The target is a rubrerythrin diiron-binding domain-containing protein from Chloroflexota.

Target sequence: MTKRDLSLLDAIRIGMEAEKKAAAFYADAAQQTGNPLGRRLLEQLAEFERHHYRELAALERSLREQGTFIEYTGRTLEMPAPSEVEDVEESNKMSLMGIITKAIETERKAEKRYTDLVEQTTDPAGQSMFERLADEEHTHYLILSKAYWSLNNQGVWNWSV

Starting minibinder sequence: RRYKDRFYRRQYEFFFERFKEFFEEFAEKLRSSGKDSSNPSAKKLLKNFLDFMAFFARILAKE

Predicted starting complex, target first:
Amino acid sequence: MTKRDLSLLDAIRIGMEAEKKAAAFYADAAQQTGNPLGRRLLEQLAEFERHHYRELAALERSLREQGTFIEYTGRTLEMPAPSEVEDVEESNKMSLMGIITKAIETERKAEKRYTDLVEQTTDPAGQSMFERLADEEHTHYLILSKAYWSLNNQGVWNWSV
Amino acid sequence: RRYKDRFYRRQYEFFFERFKEFFEEFAEKLRSSGKDSSNPSAKKLLKNFLDFMAFFARILAKE
Repeated sequence: MTKRDLSLLDAIRIGMEAEKKAAAFYADAAQQTGNPLGRRLLEQLAEFERHHYRELAALERSLREQGTFIEYTGRTLEMPAPSEVEDVEESNKMSLMGIITKAIETERKAEKRYTDLVEQTTDPAGQSMFERLADEEHTHYLILSKAYWSLNNQGVWNWSV
Repeated sequence: RRYKDRFYRRQYEFFFERFKEFFEEFAEKLRSSGKDSSNPSAKKLLKNFLDFMAFFARILAKE
């Protein structure tokens, strides 16, 4: 096993821990969110990050045991329809804005991590997987940033893309 | 380097879309109120935009 292979495995394991922490963060944030629309989004994000953890764990195992990358076909975030509860204000807005800020920072860091992994990977399947993961984290960043804008300006959850 | 440039580029693309939306909405509010910059609706939109700009700058600075 080369020095580059060990460095890549370490980077993947760091990503696994980050995804586990992100899933726990989103699950906890959902529990703190009174508005059902916002809570459902945060729950969907928690499950999405658990999915990322599972795929990275499968990759780590395949690389360690067989030296092979896996194919990652991606996952689509199931977003609640934002128009159904637009007039319901978030009762915990001030605390929640801080939570959303941390979420946005976390997603930006995750996107950068996968972007860096594409640079560290020469195998086409590996590059494709990390590029897809980076794209998915970018989508999360966009959704959360739009929610931030709507909560700040109007006090409601809205992430229309 | 290509992937890193793309990462930074699309961070800014979201920002520029919000700036375009703000500019269009702000101009419309001024037009409809006869260009009165003290218009409460226009002032609120400007404050919200400046808050967003400050927020986004903090996010980018945490690199």

All structures and effects on binding described here come from computation, not from experiment.

The first mutant, N48F/F52W, alters two residues in the binder's second helix. Asn48 hydrogen-bonds to target Asn153, and Phe52 rests against target Trp149. The pair is predicted to be strongly deleterious, and no reliable binding pose is found. The lost hydrogen bond or the added bulk could be responsible, and the starting design remains the parent.

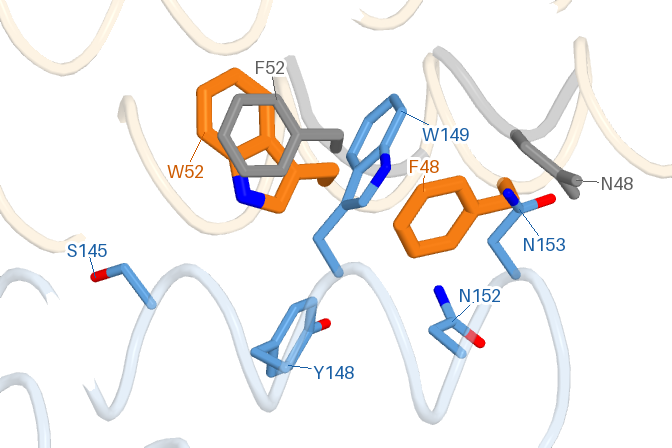
N48F/F52W is shown near target Trp149 and Asn153, with old side chains in gray, new ones in orange and target residues in blue. Each close-up shows one of several predicted models, with close polar atoms joined by dashes; the discussion ignores those that don't recur across predictions.

K4D/E63W changes both ends of the binder. Lys4 lies near the like-charged target Lys112, while Glu63 forms a salt bridge with target Arg108 and touches Lys112. This mutant is computed to be unfavorable and has no dependable pose. Aspartate might relieve repulsion at position 4, but any such gain may be outweighed by losing the salt bridge.

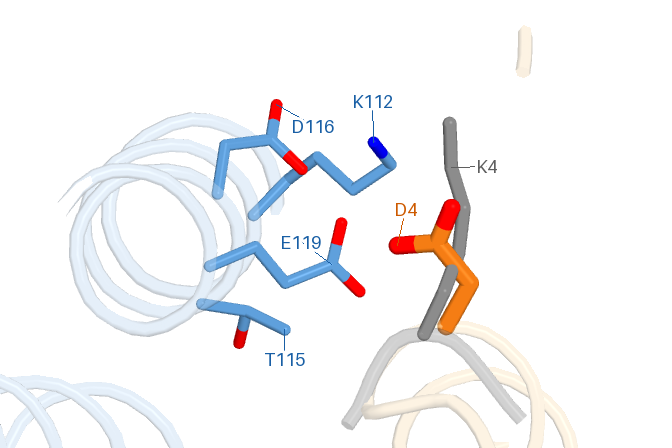
K4D is shown with target Lys112, Thr115, Asp116 and Glu119.

In I59Y/L60W, aromatic residues replace Ile59, which packs against target Ile104 and Glu105, and Leu60, which only grazes target Arg108. The prediction is deleterious, with the binder's placement left uncertain. The end of the second helix may lack room for two large rings.

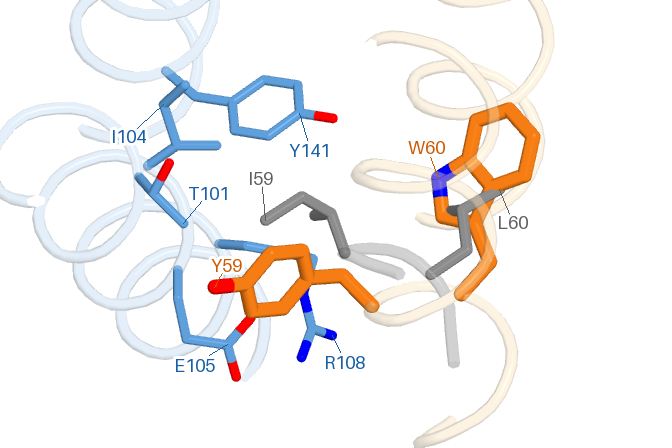
I59Y/L60W is shown with target Ile104, Glu105 and Arg108.

R6K/F55Y makes two conservative changes. Binder Arg6 forms salt bridges with target Glu131 and Asp135, and Phe55 lies on target Thr101, Ile104 and Tyr148. Together the changes are computed to be unfavorable, again without a trustworthy pose. Lysine may span two carboxylates less well than arginine, or the largely nonpolar site at position 55 may not suit a hydroxyl.

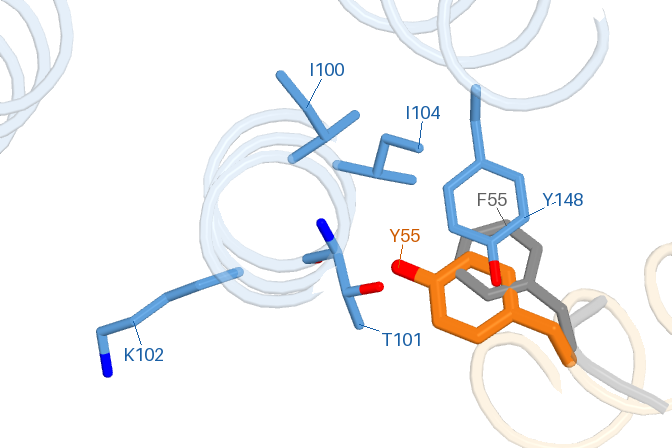
F55Y, overlaid on the parent's pose, is shown with target Thr101, Ile104 and Tyr148.

E17S/K62S replaces binder Glu17, which has no stable target contact, and Lys62, which packs and forms a salt bridge with target Glu105. It is predicted to be beneficial and becomes the parent. Ser17 makes no steady contact, and Ser62 still touches Glu105. Binder Arg58 takes over the salt bridge, and Ile59 gains a backbone hydrogen bond with target Arg108. The shorter residue at 62 may let the helix end settle against the target, although Ser17 could also contribute.

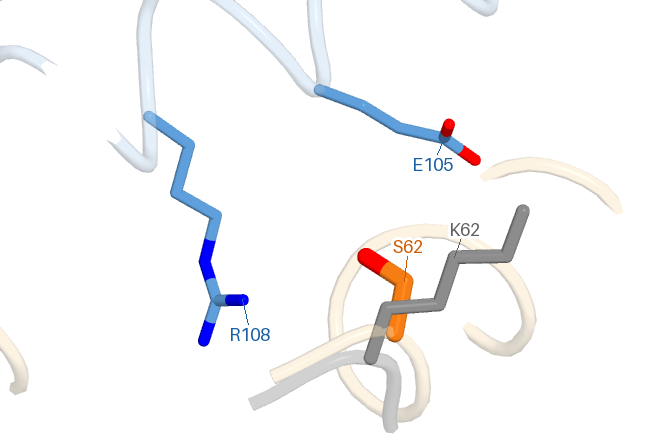
K62S is shown with target Glu105 and Arg108.

The next mutant is Y3L/E63Q. In the parent, Tyr3 covers target Val118, Glu119 and Glu131, and Glu63 has a backbone hydrogen bond with target Arg108. The combination is computed to be unfavorable. Leu3 reaches only Val118, Gln63 has no steady partner, and binder Arg10 loses a hydrogen bond to the backbone of target Ala134. Leucine probably covers this patch less fully than the aromatic ring.

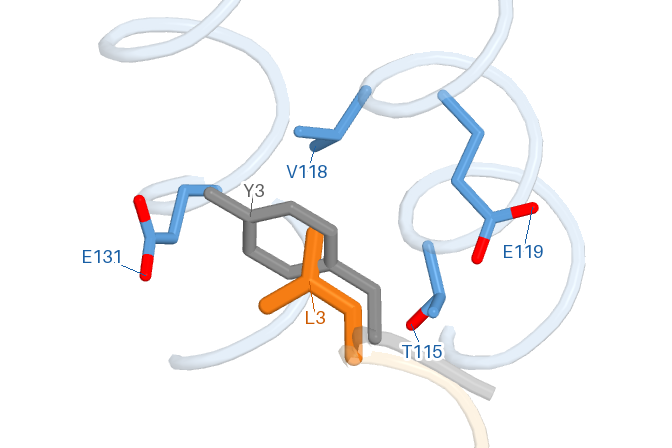
Y3L is shown with target Val118, Glu119 and Glu131.

Y8F/F14N alters the first helix, where Tyr8 brushes target Lys112 and Phe14 packs against target Ser145 and Lys146. The predicted effect is deleterious. Phe8 skims target Arg108, while Asn14 hydrogen-bonds to target Tyr141 and Ser145 and touches Leu142. Binder Glu21 gains a salt bridge with Lys146, and binder Phe22 and Leu45 reach target Trp149, but Ser62 leaves target Glu105 and Arg10 loses its bond to target Ala134. The new contacts may not repay the loss of a large hydrophobic side chain.

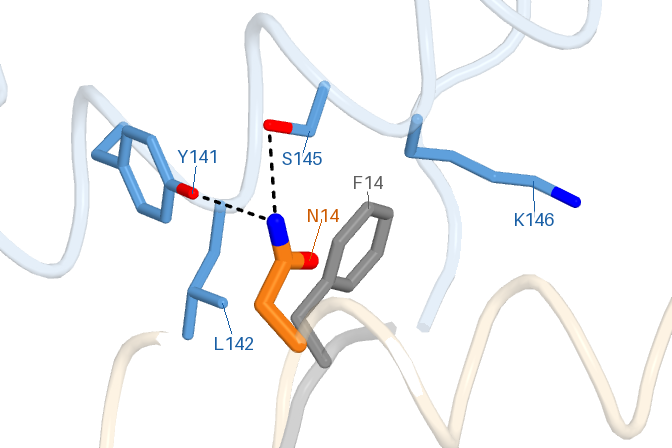
F14N is shown with target Tyr141, Leu142, Ser145 and Lys146.

F52E/E63F exchanges binder Phe52, which sits on target Trp149, and Glu63, with its backbone hydrogen bond to target Arg108. The mutant is computed to be highly unfavorable and cannot be placed with confidence. A carboxylate is probably a poor substitute for a ring against tryptophan, though the new phenylalanine may share the blame.

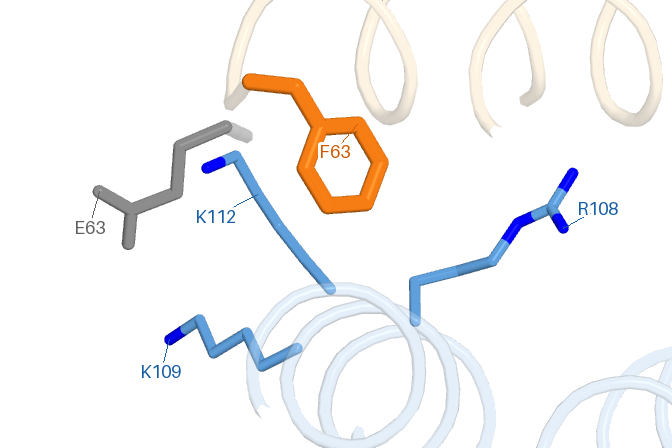
E63F is shown with target Arg108, Lys109 and Lys112.

Y8S/N48S shortens binder Tyr8, in marginal contact with target Lys112, and Asn48, which rests on target Asn153. These changes are predicted to be strongly deleterious, and no reliable pose emerges. Such modest contacts do not readily explain the size of the effect, but both replacements of Asn48 have now accompanied a large loss.

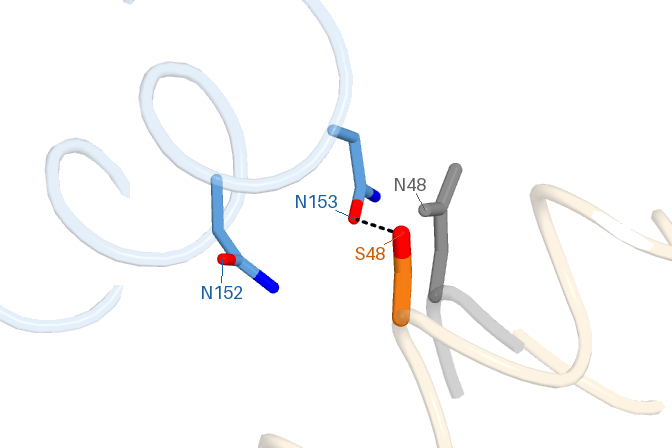
N48S is shown with target Asn152 and Asn153.

F49W/I59V enlarges one residue of the second helix and trims another. Phe49 has no steady target contact in the parent, while Ile59 packs on target Ile104 and Glu105 and has a backbone hydrogen bond with Arg108. The computed result is favorable, and both changes are carried forward. Trp49 reaches target Trp149, and Val59 keeps only the Ile104 contact. Binder Phe14 gains target Val161, while Gln11 stops packing on target Tyr141. The larger indole plausibly strengthens the hydrophobic cluster around Trp149, but neither change is tested alone.

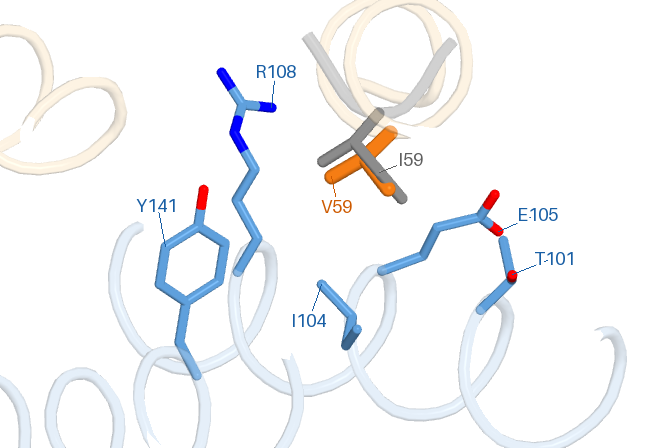
I59V is shown with target Ile104, Glu105 and Arg108.

In R9K/Q11S, the residues replaced are binder Arg9, which has no stable target partner, and Gln11, which packs on target Arg108, hydrogen-bonds to Glu111 and has a backbone hydrogen bond with Tyr141. The pair is predicted to be strongly deleterious. Lys9 remains without a partner, and Ser11 bonds to and packs on Tyr141. Binder Tyr3 moves from target Val118 and Glu131 to Glu111, Lys112 and Thr115, and Phe7 loses Glu111, suggesting that the first helix has slipped.

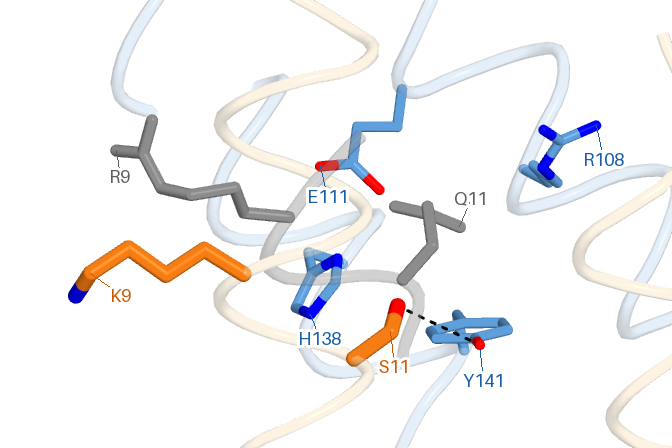
R9K/Q11S is shown with target Arg108, Glu111, His138 and Tyr141.

Q11S/E63Q pairs the same replacement of Gln11 with a change at binder Glu63, now only in light contact with target Arg108. This mutant is predicted to be beneficial and becomes the parent. Ser11 hydrogen-bonds to Arg108 and keeps the backbone bond with target Tyr141, while Gln63 grazes Arg108 and target Lys109. A small polar residue appears to fit at position 11. Each change has also appeared in an unfavorable mutant, so those losses may stem from R9K and Y3L, or depend on context.

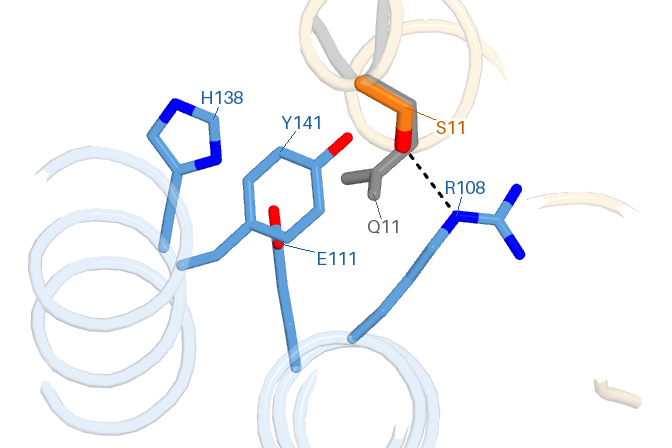
Q11S is shown with target Arg108, Glu111, His138 and Tyr141.

K4R/L60A changes binder Lys4, still close to the positive target Lys112, and Leu60, which just reaches target Arg108. It is computed to be highly unfavorable. Arg4 gains a salt bridge with target Asp116 but stays near Lys112, Ala60 keeps the slight Arg108 contact, and binder Phe14 loses target Val161. These small shifts do not account well for so large a loss.

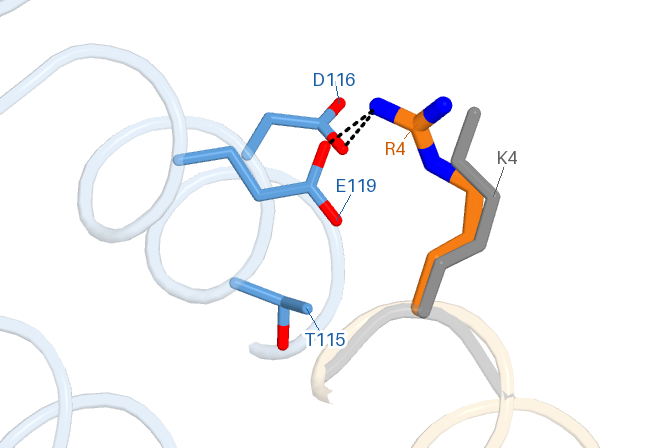
K4R is shown with target Thr115, Asp116 and Glu119.

Y3L/R18M replaces binder Tyr3, which lies on target Val118 and Glu131, and Arg18, which lies on target Trp149. A strongly deleterious effect is predicted. Leu3 touches target Thr115 and Glu131, and Met18 packs on target Lys146 and Trp149. Binder Leu45 and Asn48 also reach Trp149, and Glu21 pairs with Lys146. However, binder Arg6 loses its salt bridge with Glu131, and Ser11 its hydrogen bond to target Arg108. Both Y3L mutants lose polar contacts along the first helix, so the tyrosine may help hold it in place.

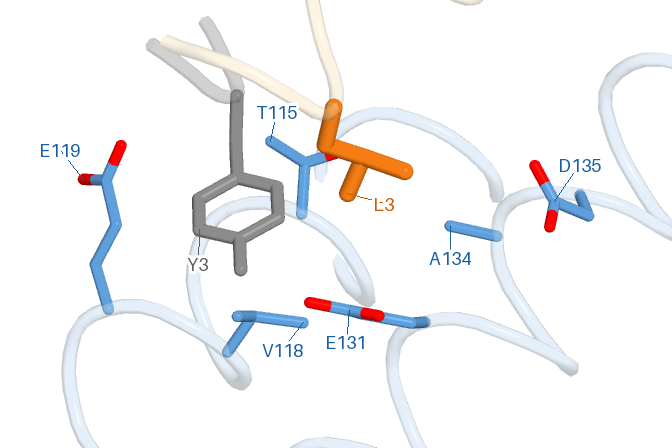
Y3L is shown with target Thr115, Val118, Glu131 and Asp135.

D51Q/L60A involves two peripheral binder residues, Asp51 at the edge of target Tyr148 and Asn152, and Leu60 at the edge of target Arg108. The mutant is computed to be unfavorable. Gln51 and Ala60 keep the same faint contacts, so the interface offers no explanation. Since both L60A mutants fall below the parent, the leucine may support the binder's own fold.

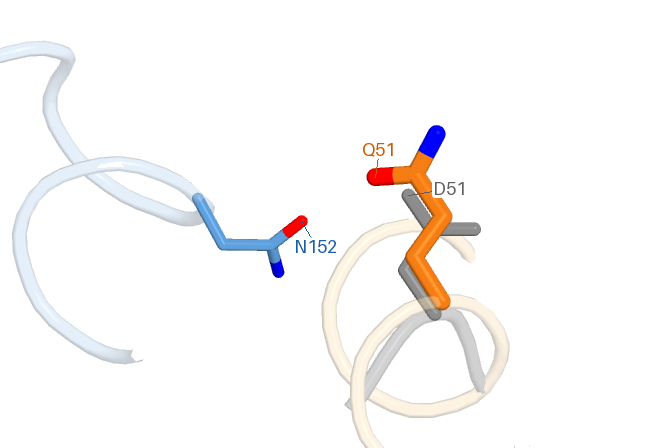
D51Q is shown with target Asn152.

F7W/F52L alters an aromatic residue on each binder helix. Phe7 packs against target Arg108, Glu111 and Lys112, and Phe52 against target Tyr148 and Trp149. The changes are predicted to be strongly deleterious, leaving no dependable pose. Tryptophan may crowd position 7. Larger, charged and aliphatic replacements of Phe52 have each accompanied loss of the pose, which suggests a close fit for phenylalanine, though a second change is always present.

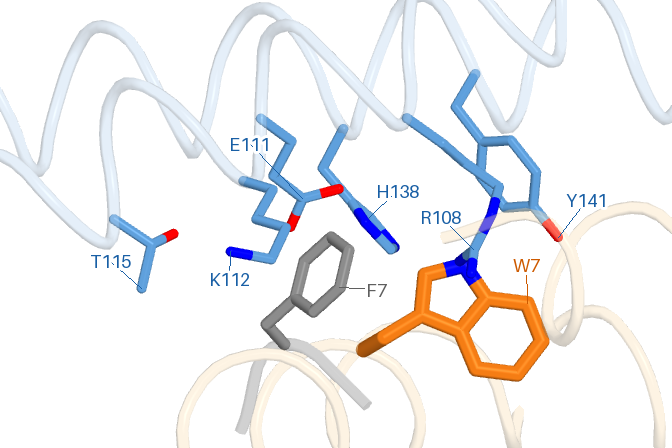
F7W is shown with target Arg108, Glu111 and Lys112.

R9K/F55Y combines changes at binder Arg9, which lacks a steady target contact, and Phe55, which rests on target Thr101, Ile104 and Tyr148. It is computed to be highly unfavorable. Lys9 gains no partner and Tyr55 keeps the same neighbors, while binder Phe14 loses target Val161 and Arg58 loses Thr101. The hydroxyl may be poorly accommodated, but both changes have appeared in unfavorable mutants before, and either could be the cause.

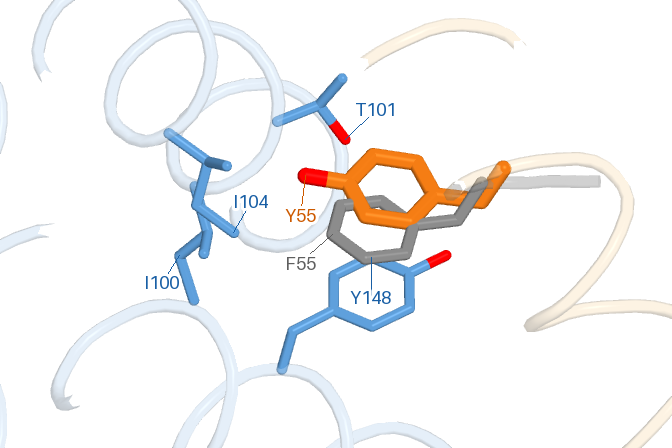
F55Y is shown with target Ile100, Thr101, Ile104 and Tyr148.

R1H/R6A replaces binder Arg1, which brushes target Glu119, and Arg6, which bridges target Glu131 and Asp135. The prediction is strongly deleterious. His1 keeps the marginal contact, Ala6 has no stable partner, and binder Phe14 loses target Trp149 and Val161. Removing the salt bridges to this acidic patch is the likeliest cause, consistent with the earlier result for the R6K mutant.

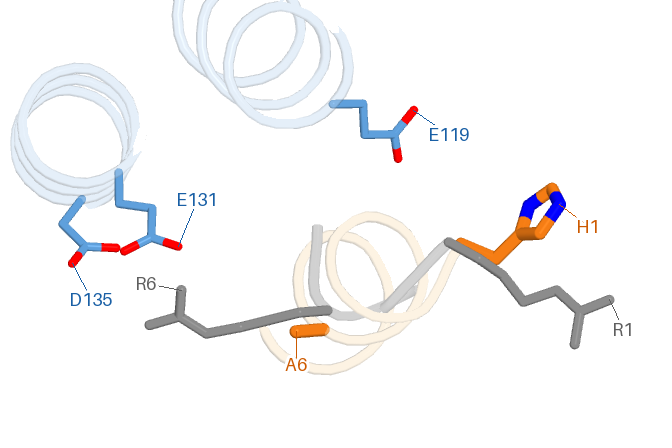
R1H/R6A is shown with target Glu119, Glu131 and Asp135.

The best design is the Q11S/E63Q mutant, which also carries E17S, K62S, F49W and I59V. It is computed to be far more favorable than the starting design, and its interface is modelled with confidence.

Final minibinder sequence: RRYKDRFYRRSYEFFFSRFKEFFEEFAEKLRSSGKDSSNPSAKKLLKNWLDFMAFFARVLASQ

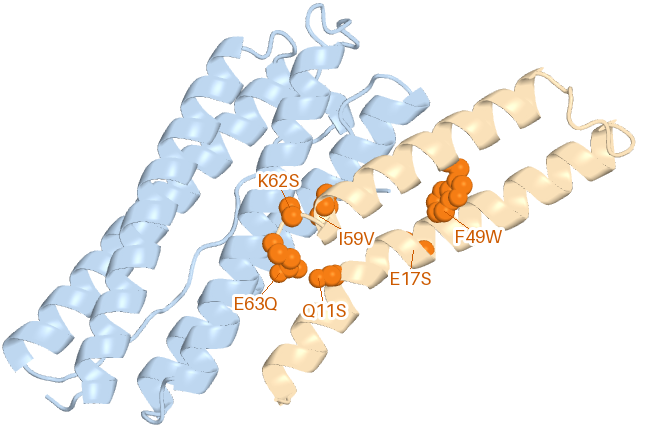
The final complex is shown with the target in pale blue, the binder in pale orange and side chains that differ from the start as orange spheres.

For this target, the predictions favor a binder that pairs aromatic packing with a few well-placed charges. On the first helix, they favor Arg6 and Arg10 opposite the acidic target residues Glu111, Glu131 and Asp135, Tyr3 over target Val118 and Glu131, and Phe7 against target Arg108, Glu111 and Lys112. A small hydrogen-bonding residue such as serine suits position 11, beside target Arg108 and Tyr141. Target Trp149 is the center of a cluster formed by binder Phe14, Arg18, Trp49 and Phe52, with Asn48 as a polar neighbor for target Asn152 and Asn153. Further along the second helix, Phe55 and a compact Val59 cover target Ile104, and serine suffices at 62.

The predictions disfavor replacing Phe52 or Asn48, putting polar groups at 14 or 55, shortening Tyr3 or Arg6, and adding bulky rings at 7, 59, 60 or 63. They also argue for keeping binder Arg9 and Leu60, despite their minimal contact with the target. Because every mutant carries two changes, these preferences are inferences, best supported where a pattern recurs with different partners.